Designing a nanobody against a Meloidogyne javanica PH domain-containing protein

The target is a PH domain-containing protein from Meloidogyne javanica.

Target sequence: MSSLIKEGFIQRYKAGFLISNKWKSNYVVLYSDSTLAFFNNRGDGRPVETIYLKNVVPYTCVGFMCDRMPVRRPSLPQGVAVQRLVGIGMDPQASKVHWILFPSEQIL

Starting nanobody, numbered sequentially along the chain: QVQLVESGGGLVQTGDSLRLSCAASGRTKNIYGMGWFRQAPGKERELVAAIIIDSGSTYYADFAKGRFTISRDNAKNMLYLRMSSLKPEDTAVYYCAAKYFYSTVSRAEYYAYWGQGTQVTVSS

Computed backbone of the complex, before any changes:
Amino acid sequence: MSSLIKEGFIQRYKAGFLISNKWKSNYVVLYSDSTLAFFNNRGDGRPVETIYLKNVVPYTCVGFMCDRMPVRRPSLPQGVAVQRLVGIGMDPQASKVHWILFPSEQIL
Amino acid sequence: QVQLVESGGGLVQTGDSLRLSCAASGRTKNIYGMGWFRQAPGKERELVAAIIIDSGSTYYADFAKGRFTISRDNAKNMLYLRMSSLKPEDTAVYYCAAKYFYSTVSRAEYYAYWGQGTQVTVSS
């Protein structure tokens, strides 16, 4: 049984036609099996997205290194430092990327 | 977004030399590494040699050390593999590949773009 290692609020990028606020708050939980689960609200029973981090570490970029990914990173909210950005690519072409803004530049 | 086209393969005899070429075009900015991989029938694709673009550092599979040389012409966006002392076990399709992420250059699954391959056949 996996155990909880860390949890908290982050912003996750949501792109789409007519979406005016592209950065949405999610509650994220990191489990001991390297599962990162995203929830719309704290206390929700089922995640809206799950990522097995061990499989995607080679495609993950932090901060200004996100500009070296095979795809263009999203625009950041006004006044937000790029050091808060993490891009989790899901494959070597980054055909799918989970863009996450952490509340602090110190992500670890 | 990157196109890779290999050339220079063919039928050669044991002991011969051969140079493979790979022309890269498209969005080649920020490529971190390029490599040559090979795949013989019924076998998994394996690293032959790789180069990190910015540093020029090279990496070779054990079977390639002393016989094969990877090099790059930055001005022409060309990658080369010079193969000497060829053996029948070098018979394979040879692939050029490019990667953007800073992960190891030896793992094929970390490469984003691949050429269609060029056949090298080494007869006894």
């Amino acid at each position: 049984m996996s155990s909880l290692i860390k949890e908290g609020f982050i912003q996750r990028y949501k792109a789409g036609f007519l979406i005016s606020n592209k950065w949405k708050s999610n509650y994220v939980v990191l489990y001991s099996d390297s599962t990162l689960a995203f929830f719309n609200n704290r206390g929700d029973g089922r995640p809206v997205e799950t990522i097995y981090l061990k499989n995607v570490v080679p495609y993950t970029c932090v901060g200004f290194m996100c500009d070296r990914m095979p795809v263009r990173r999203p625009s950041l909210p006004q006044g937000v430092a790029v050091q808060r950005l993490v891009g989790i690519g899901m494959d070597p072409q980054a055909s799918k990327v989970h863009w996450i803004l952490f509340p602090s530049e110190q992500i670890l | 977004q990157v196109q890779l086209v290999e050339s220079g393969g063919g039928l050669v005899q044991t002991g011969d030399s051969l140079r493979l070429s790979c022309a890269a075009s498209g969005r080649t900015k920020n490529i971190y590494g390029m490599g040559w991989f090979r795949q013989a029938p019924g076998k998994e694709r394996e690293l032959v040699a790789a180069i990190i673009i910015d540093s020029g550092s090279t990496y070779y599979a054990d079977f390639a050390k002393g016989r094969f040389t990877i090099s790059r012409d930055n001005a022409k966006n060309m990658l080369y593999l010079r193969m000497s002392s060829l053996k029948p076990e070098d018979t394979a399709v040879y692939y050029c590949a490019a990667k953007y992420f800073y992960s190891t250059v030896s793992r094929a699954e970390y490469y984003a773009y691949w050429g269609q391959g060029t056949q090298v056949t080494v007869s006894s």

None of these binders was made or tested; all structures and binding effects are predictions.

The starting nanobody is our first reference. Its R27, in CDR1, hydrogen-bonds to the backbone of target P70, while Y102, in CDR3, lies against target M65 and R68 and hydrogen-bonds to the latter. What affinity change is expected for R27G+Y102W? A decrease, with no reliable binding pose. Glycine has no side chain to bond with and tryptophan lacks tyrosine's hydroxyl, so either swap could be responsible.

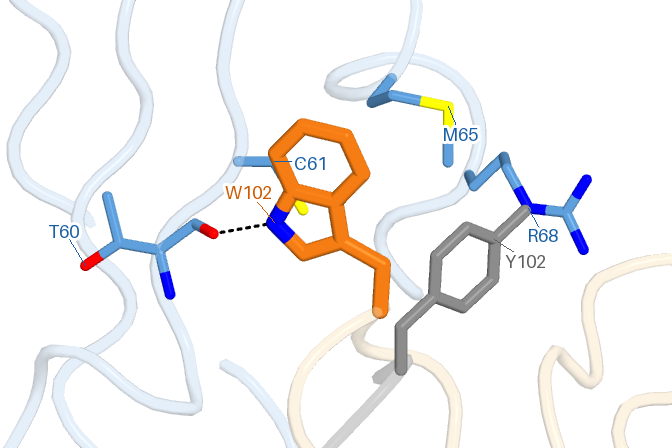
Y102W near target M65 and R68, with the old side chain gray, the new one orange and target residues blue. Here and below, any dashes link polar atoms that lie close in one sampled model; the text follows the consensus of the predictions, so the two can differ.

In CDR3, F101 nestles among target P58, Y59, C61, M69, P70 and P92. Nearby A112 touches target P92 and Q93, bonding to Q93 through its backbone. Is F101L+A112G expected to keep, gain or lose binding? It is likely to lose binding, and its placement is uncertain. Leucine may underfill this hydrophobic patch, and glycine may loosen the loop.

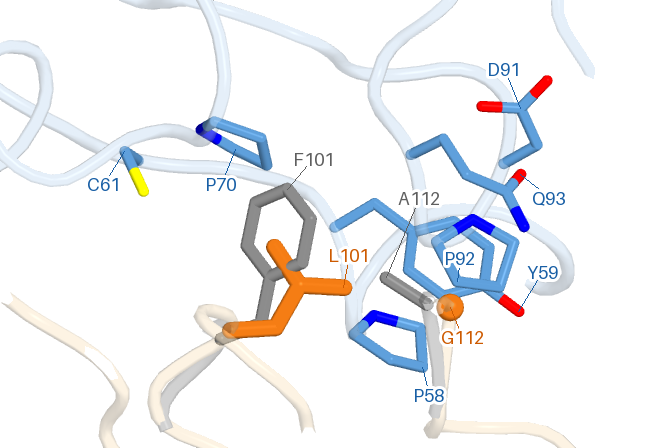
F101L+A112G overlaid on the reference pose, near target Y59, P70, P92 and Q93.

E109, also in CDR3, only grazes target Y59 and P92. Would E109I+A112V, which also alters the alanine beside target Q93, be worth keeping? No, predicted binding declines, and no convincing pose emerges. Branched valine may be too bulky where alanine sits close to the target.

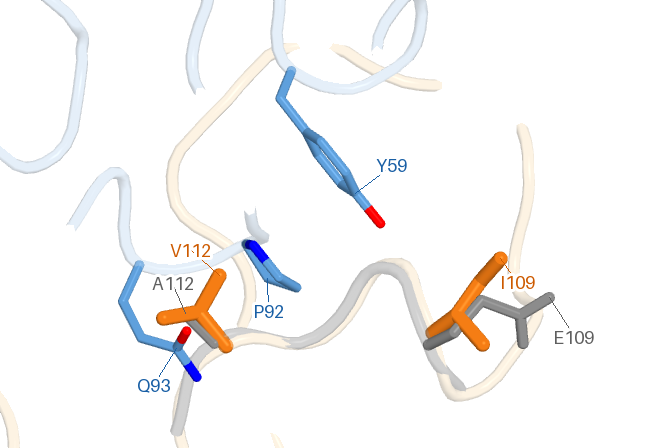
E109I+A112V overlaid on the reference pose, near target Y59, P92 and Q93.

D54, in CDR2, brushes target R68, which Y102 contacts more firmly, and E109 remains peripheral. Would D54E+Y102D+E109F be expected to mature affinity? No, it is predicted to erode it, leaving the pose unresolved. Aspartate might seem a natural partner for arginine, but its charge may not make up for the lost tyrosine packing.

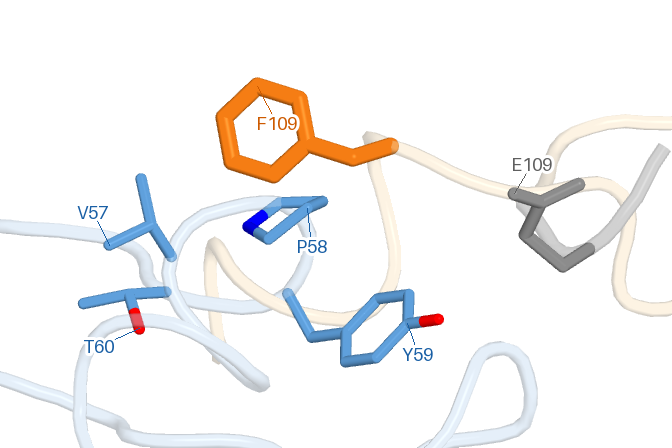
E109F overlaid on the reference pose, near target P58 and Y59.

Y110, in CDR3, rests on target P58 and Y59, which F101 also touches. In which direction does F101P+Y110F shift affinity? Downward, by prediction, with no dependable pose. Proline removes a large ring and restricts the backbone, probably a greater disturbance than losing the hydroxyl at 110.

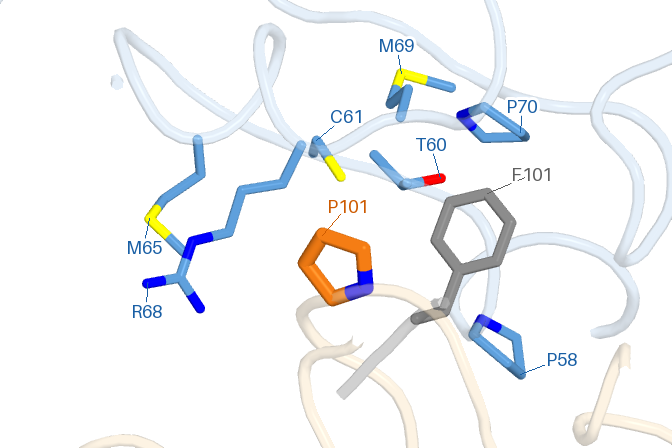
F101P near target P58, C61, M69 and P70.

R27I+F101L+Y110M alters the hydrogen bond to target P70 and both rings around target P58 and Y59. Is this mutant expected to bind less well than the reference? Yes, it is predicted to bind more weakly, and it cannot be placed with confidence. Aliphatic side chains may be poor substitutes for the broad faces of those rings.

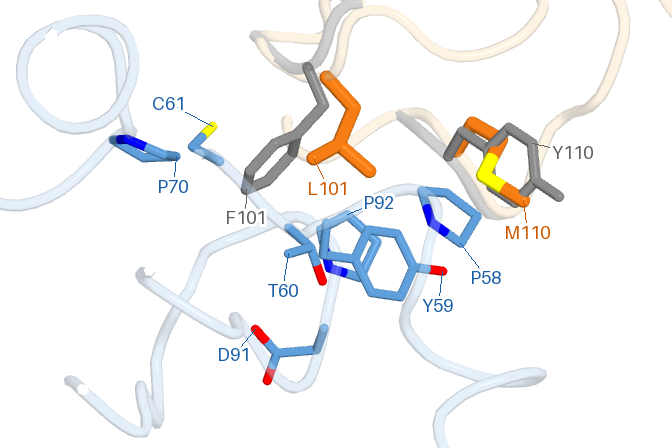
F101L+Y110M overlaid on the reference pose, near target P58, Y59 and P70.

N30, in CDR1, leans on target R68, Y100 in CDR3 on target P70, and E109 lightly on target Y59 and P92. What affinity change is expected for N30K+Y100M+E109D? An increase, so this becomes the reference. K30 hydrogen-bonds to the backbone of target D67 and M69 and touches P70. M100 stays on target P70, D109 remains marginal, and F101 gains target A94. The new bonds may outweigh R27 losing its bond and Y102 leaving target R68, though no swap is isolated.

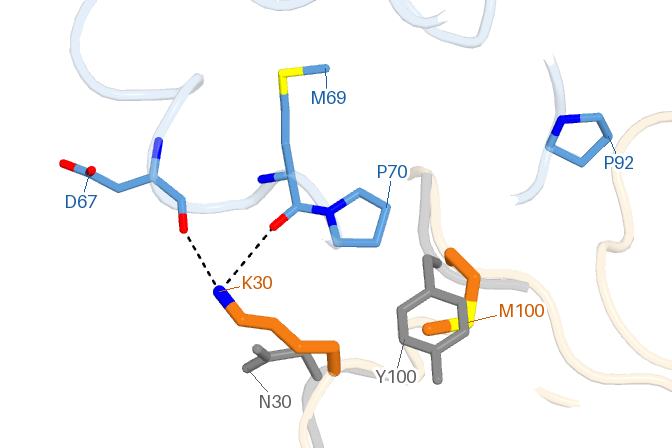
N30K+Y100M near target D67, M69 and P70, with the old binder overlaid on the new pose.

Y102 now rests on target M65 and its neighbor S103 on target P58, while T104 has no lasting contact. Is Y102R+S103T+T104D expected to keep, gain or lose binding? It is likely to gain binding, and all three swaps carry forward. T103 stays on target P58, perhaps fitting better with its added methyl, and D104 remains uninvolved. R102 sits near the like charge of target R68, so the contacts do not readily explain the gain.

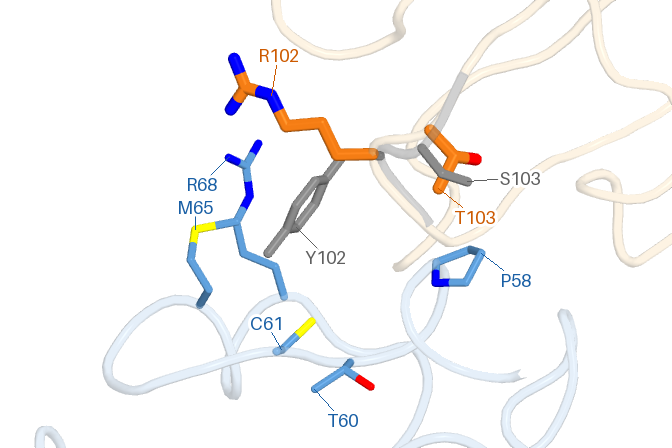
Y102R+S103T near target P58, M65 and R68.

With R102 beside target R68, CDR3's Y111 skims target P92 and Y113 lies on target Q93. Would R102L+Y111A+Y113W be worth keeping? No, predicted binding declines sharply. L102 makes no lasting contact, while A111 and W113 touch what their predecessors did. Removing a possible repulsion is not enough, and the contacts leave so large a drop unexplained.

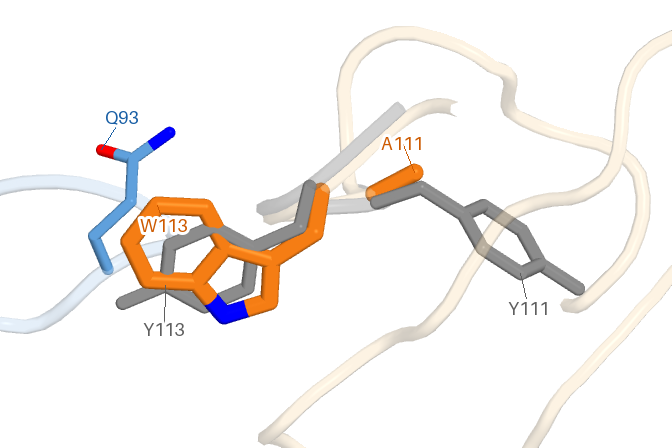
Y111A+Y113W near target Q93.

F101, Y111 and A112 all meet target P92, with F101 also spanning Y59, C61, M69, P70 and A94. Would F101L+Y111D+A112M be expected to mature affinity? No, it is predicted to erode it severely, with no trustworthy pose. Leucine may leave a gap while methionine crowds alanine's small space.

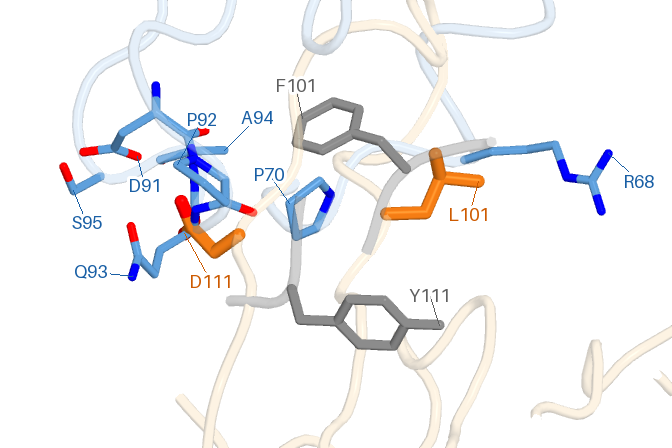
F101L+Y111D overlaid on the reference pose, near target P70, P92 and Q93.

Y110 covers target P58 and Y59, and Y111 just reaches target P92. In which direction does Y110R+Y111R shift affinity? Steeply downward, by prediction, and the binding mode is uncertain. Adjacent positive charges may suit this largely nonpolar surface poorly.

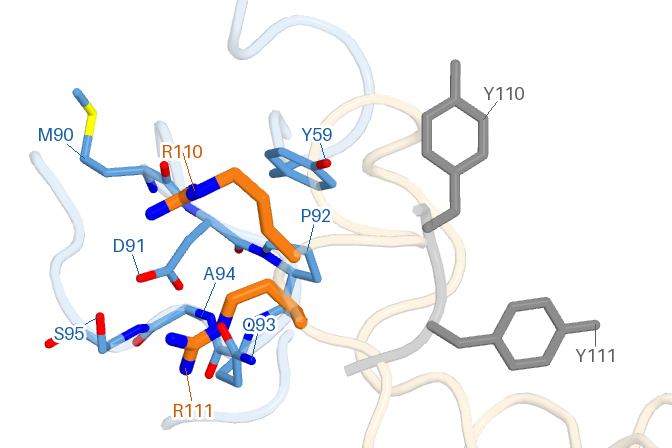
Y110R+Y111R overlaid on the reference pose, near target Y59, P92 and Q93.

Y32, in CDR1, makes no regular target contact, whereas F101 occupies the hydrophobic patch and T103 touches target P58. Would Y32I+F101M+T103V be expected to bind less well than the reference? Yes, the predicted loss is large, and no credible pose appears. As with leucine and proline, methionine at 101 may miss the aromatic ring, though the other swaps could contribute.

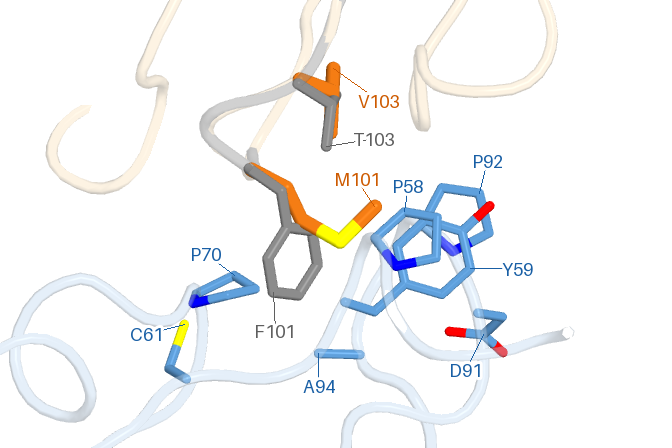
F101M+T103V overlaid on the reference pose, near target P58, Y59 and P70.

F101 still lies between target Y59, P70 and P92, with Y110 on target P58 and Y59. What affinity change is expected for F101W+Y110Q? An increase, making this the reference. W101 keeps most of the old packing, trades target C61 for G89, and hydrogen-bonds to the backbone of target D91 and P92. Q110 retains tyrosine's partners. M100 gains target Q93 and R102 settles against target R68, although K30 loses its bonds and packing. A larger ring with an NH donor plausibly drives the gain, but glutamine may share the credit.

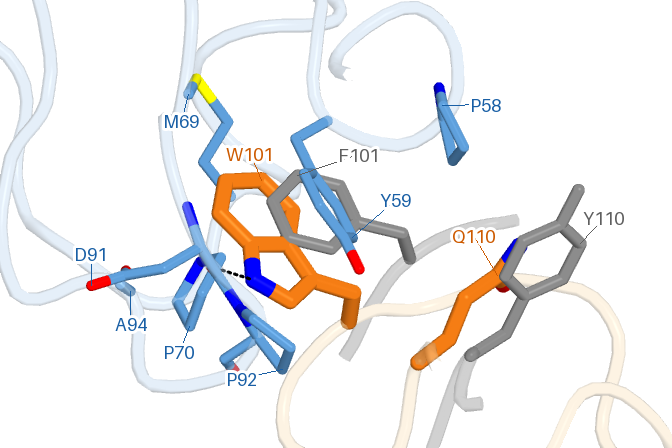
F101W+Y110Q near target P58, Y59, P70, D91 and P92.

T103 sits on target P58, Y111 at the edge of target P92, and Y113 on target Q93. Is T103E+Y111W+Y113W expected to keep, gain or lose binding? It is likely to lose a great deal. E103 leaves target P58 and only brushes M65, while the new tryptophans find no new partners. The binder's R107 and D109 reach target P58, and D109's backbone bonds to target Y59. But Q110 loses target Y59 and W101 its bond to target D91, suggesting a costly loop shift.

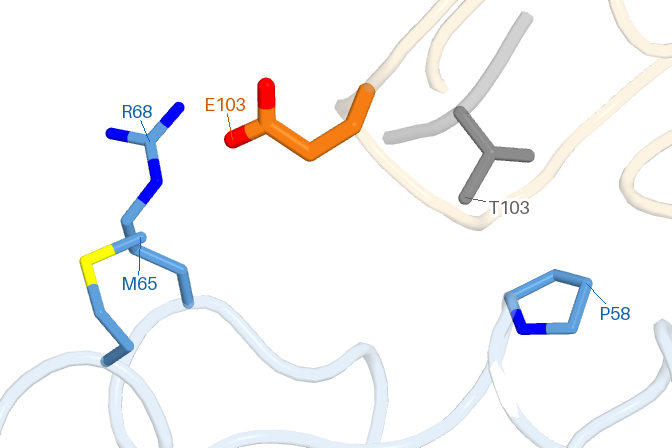
T103E near target P58, M65 and R68.

D109 grazes target Y59 and P92, while Q110 contacts target P58 and Y59. Would D109Y+Q110L be worth keeping? No, predicted binding falls a long way. Y109 takes over target P58 and bonds to Y59 through its backbone, L110 keeps only Y59, and R102 and T103 form new contacts with target R68. Yet M100 leaves target Q93, and W101 again loses its bond to target D91. The added contacts seem to come at the expense of better ones.

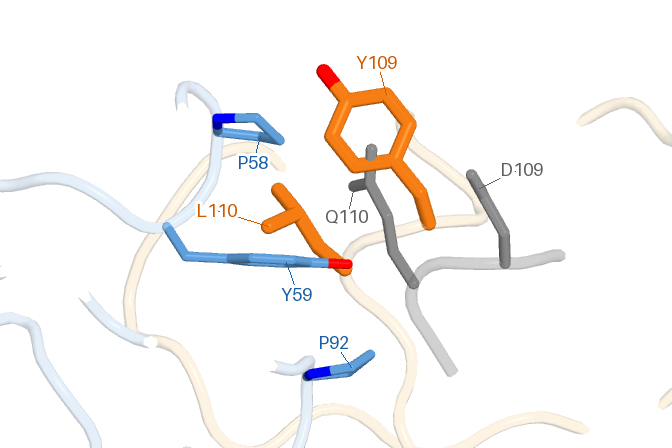
D109Y+Q110L near target P58, Y59 and P92.

K30 now only skims target P70, T103 holds target P58, and D109 stays at the margin. Would K30G+T103L+D109G be expected to mature affinity? No, a large loss is predicted, with no settled pose. The glycines may make the loops too flexible, or leucine may be too large at 103.

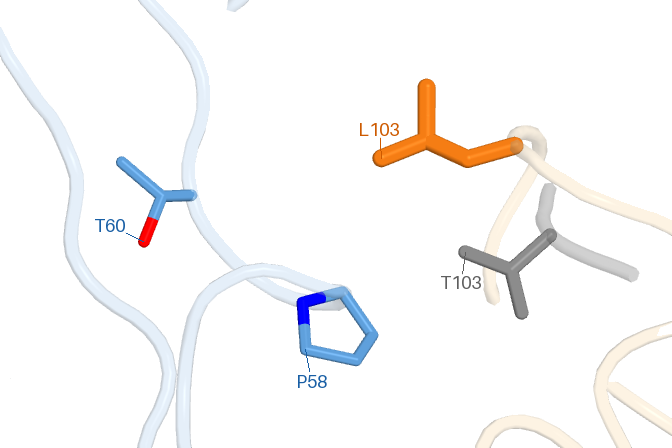
T103L near target P58 and T60.

R102 lies against target R68, D109 lightly touches target Y59 and P92, and A112 meets target P92 and Q93. In which direction does R102A+D109T+A112L shift affinity? Far downward, by prediction, and the pose is unreliable. Alanine probably gives up arginine's packing, and leucine may crowd position 112.

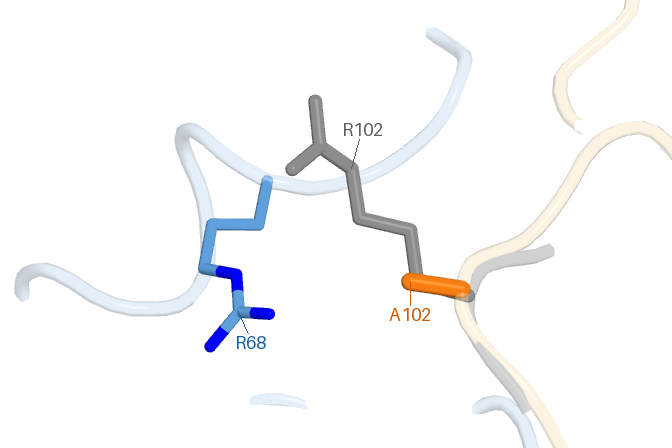
R102A overlaid on the reference pose, near target R68.

The best design carries N30K+Y100M+F101W+Y102R+S103T+T104D+E109D+Y110Q. It is predicted to bind far better than the start, with a confidently modelled interface.

Final sequence: QVQLVESGGGLVQTGDSLRLSCAASGRTKKIYGMGWFRQAPGKERELVAAIIIDSGSTYYADFAKGRFTISRDNAKNMLYLRMSSLKPEDTAVYYCAAKMWRTDVSRADQYAYWGQGTQVTVSS

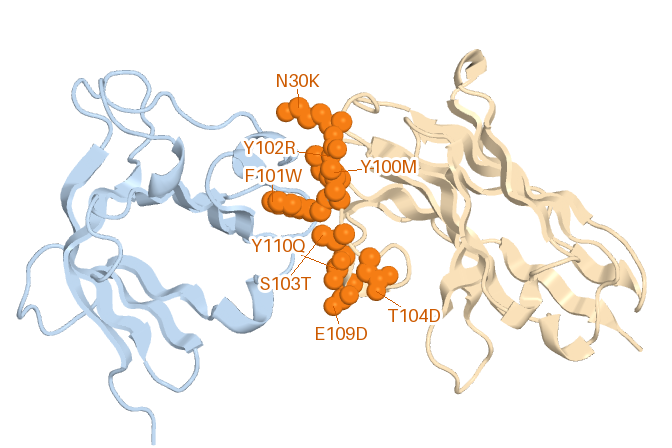
The final complex, with the target pale blue, the binder pale orange and side chains that differ from the start as orange spheres.

The predictions favor a binder whose CDR3 covers the target's proline-rich loop surface. At binder position 101 they favor a large aromatic, especially tryptophan, which packs among target Y59, M69, P70 and P92 and bonds to the backbone of D91 and P92. Around it they favor methionine at 100 on target P70 and Q93, a long arginine at 102 against target R68, compact threonine at 103 on target P58, and glutamine at 110 on target P58 and Y59. Small alanine at 112 and tyrosine at 113 complete the contact with target Q93.

They disfavor nonaromatic residues at 101, anything larger or smaller at 112, long side chains at 103, nonacidic residues at 109, and replacing Y111 or Y113. Because every mutant combines swaps, these preferences are inferences about positions never varied alone.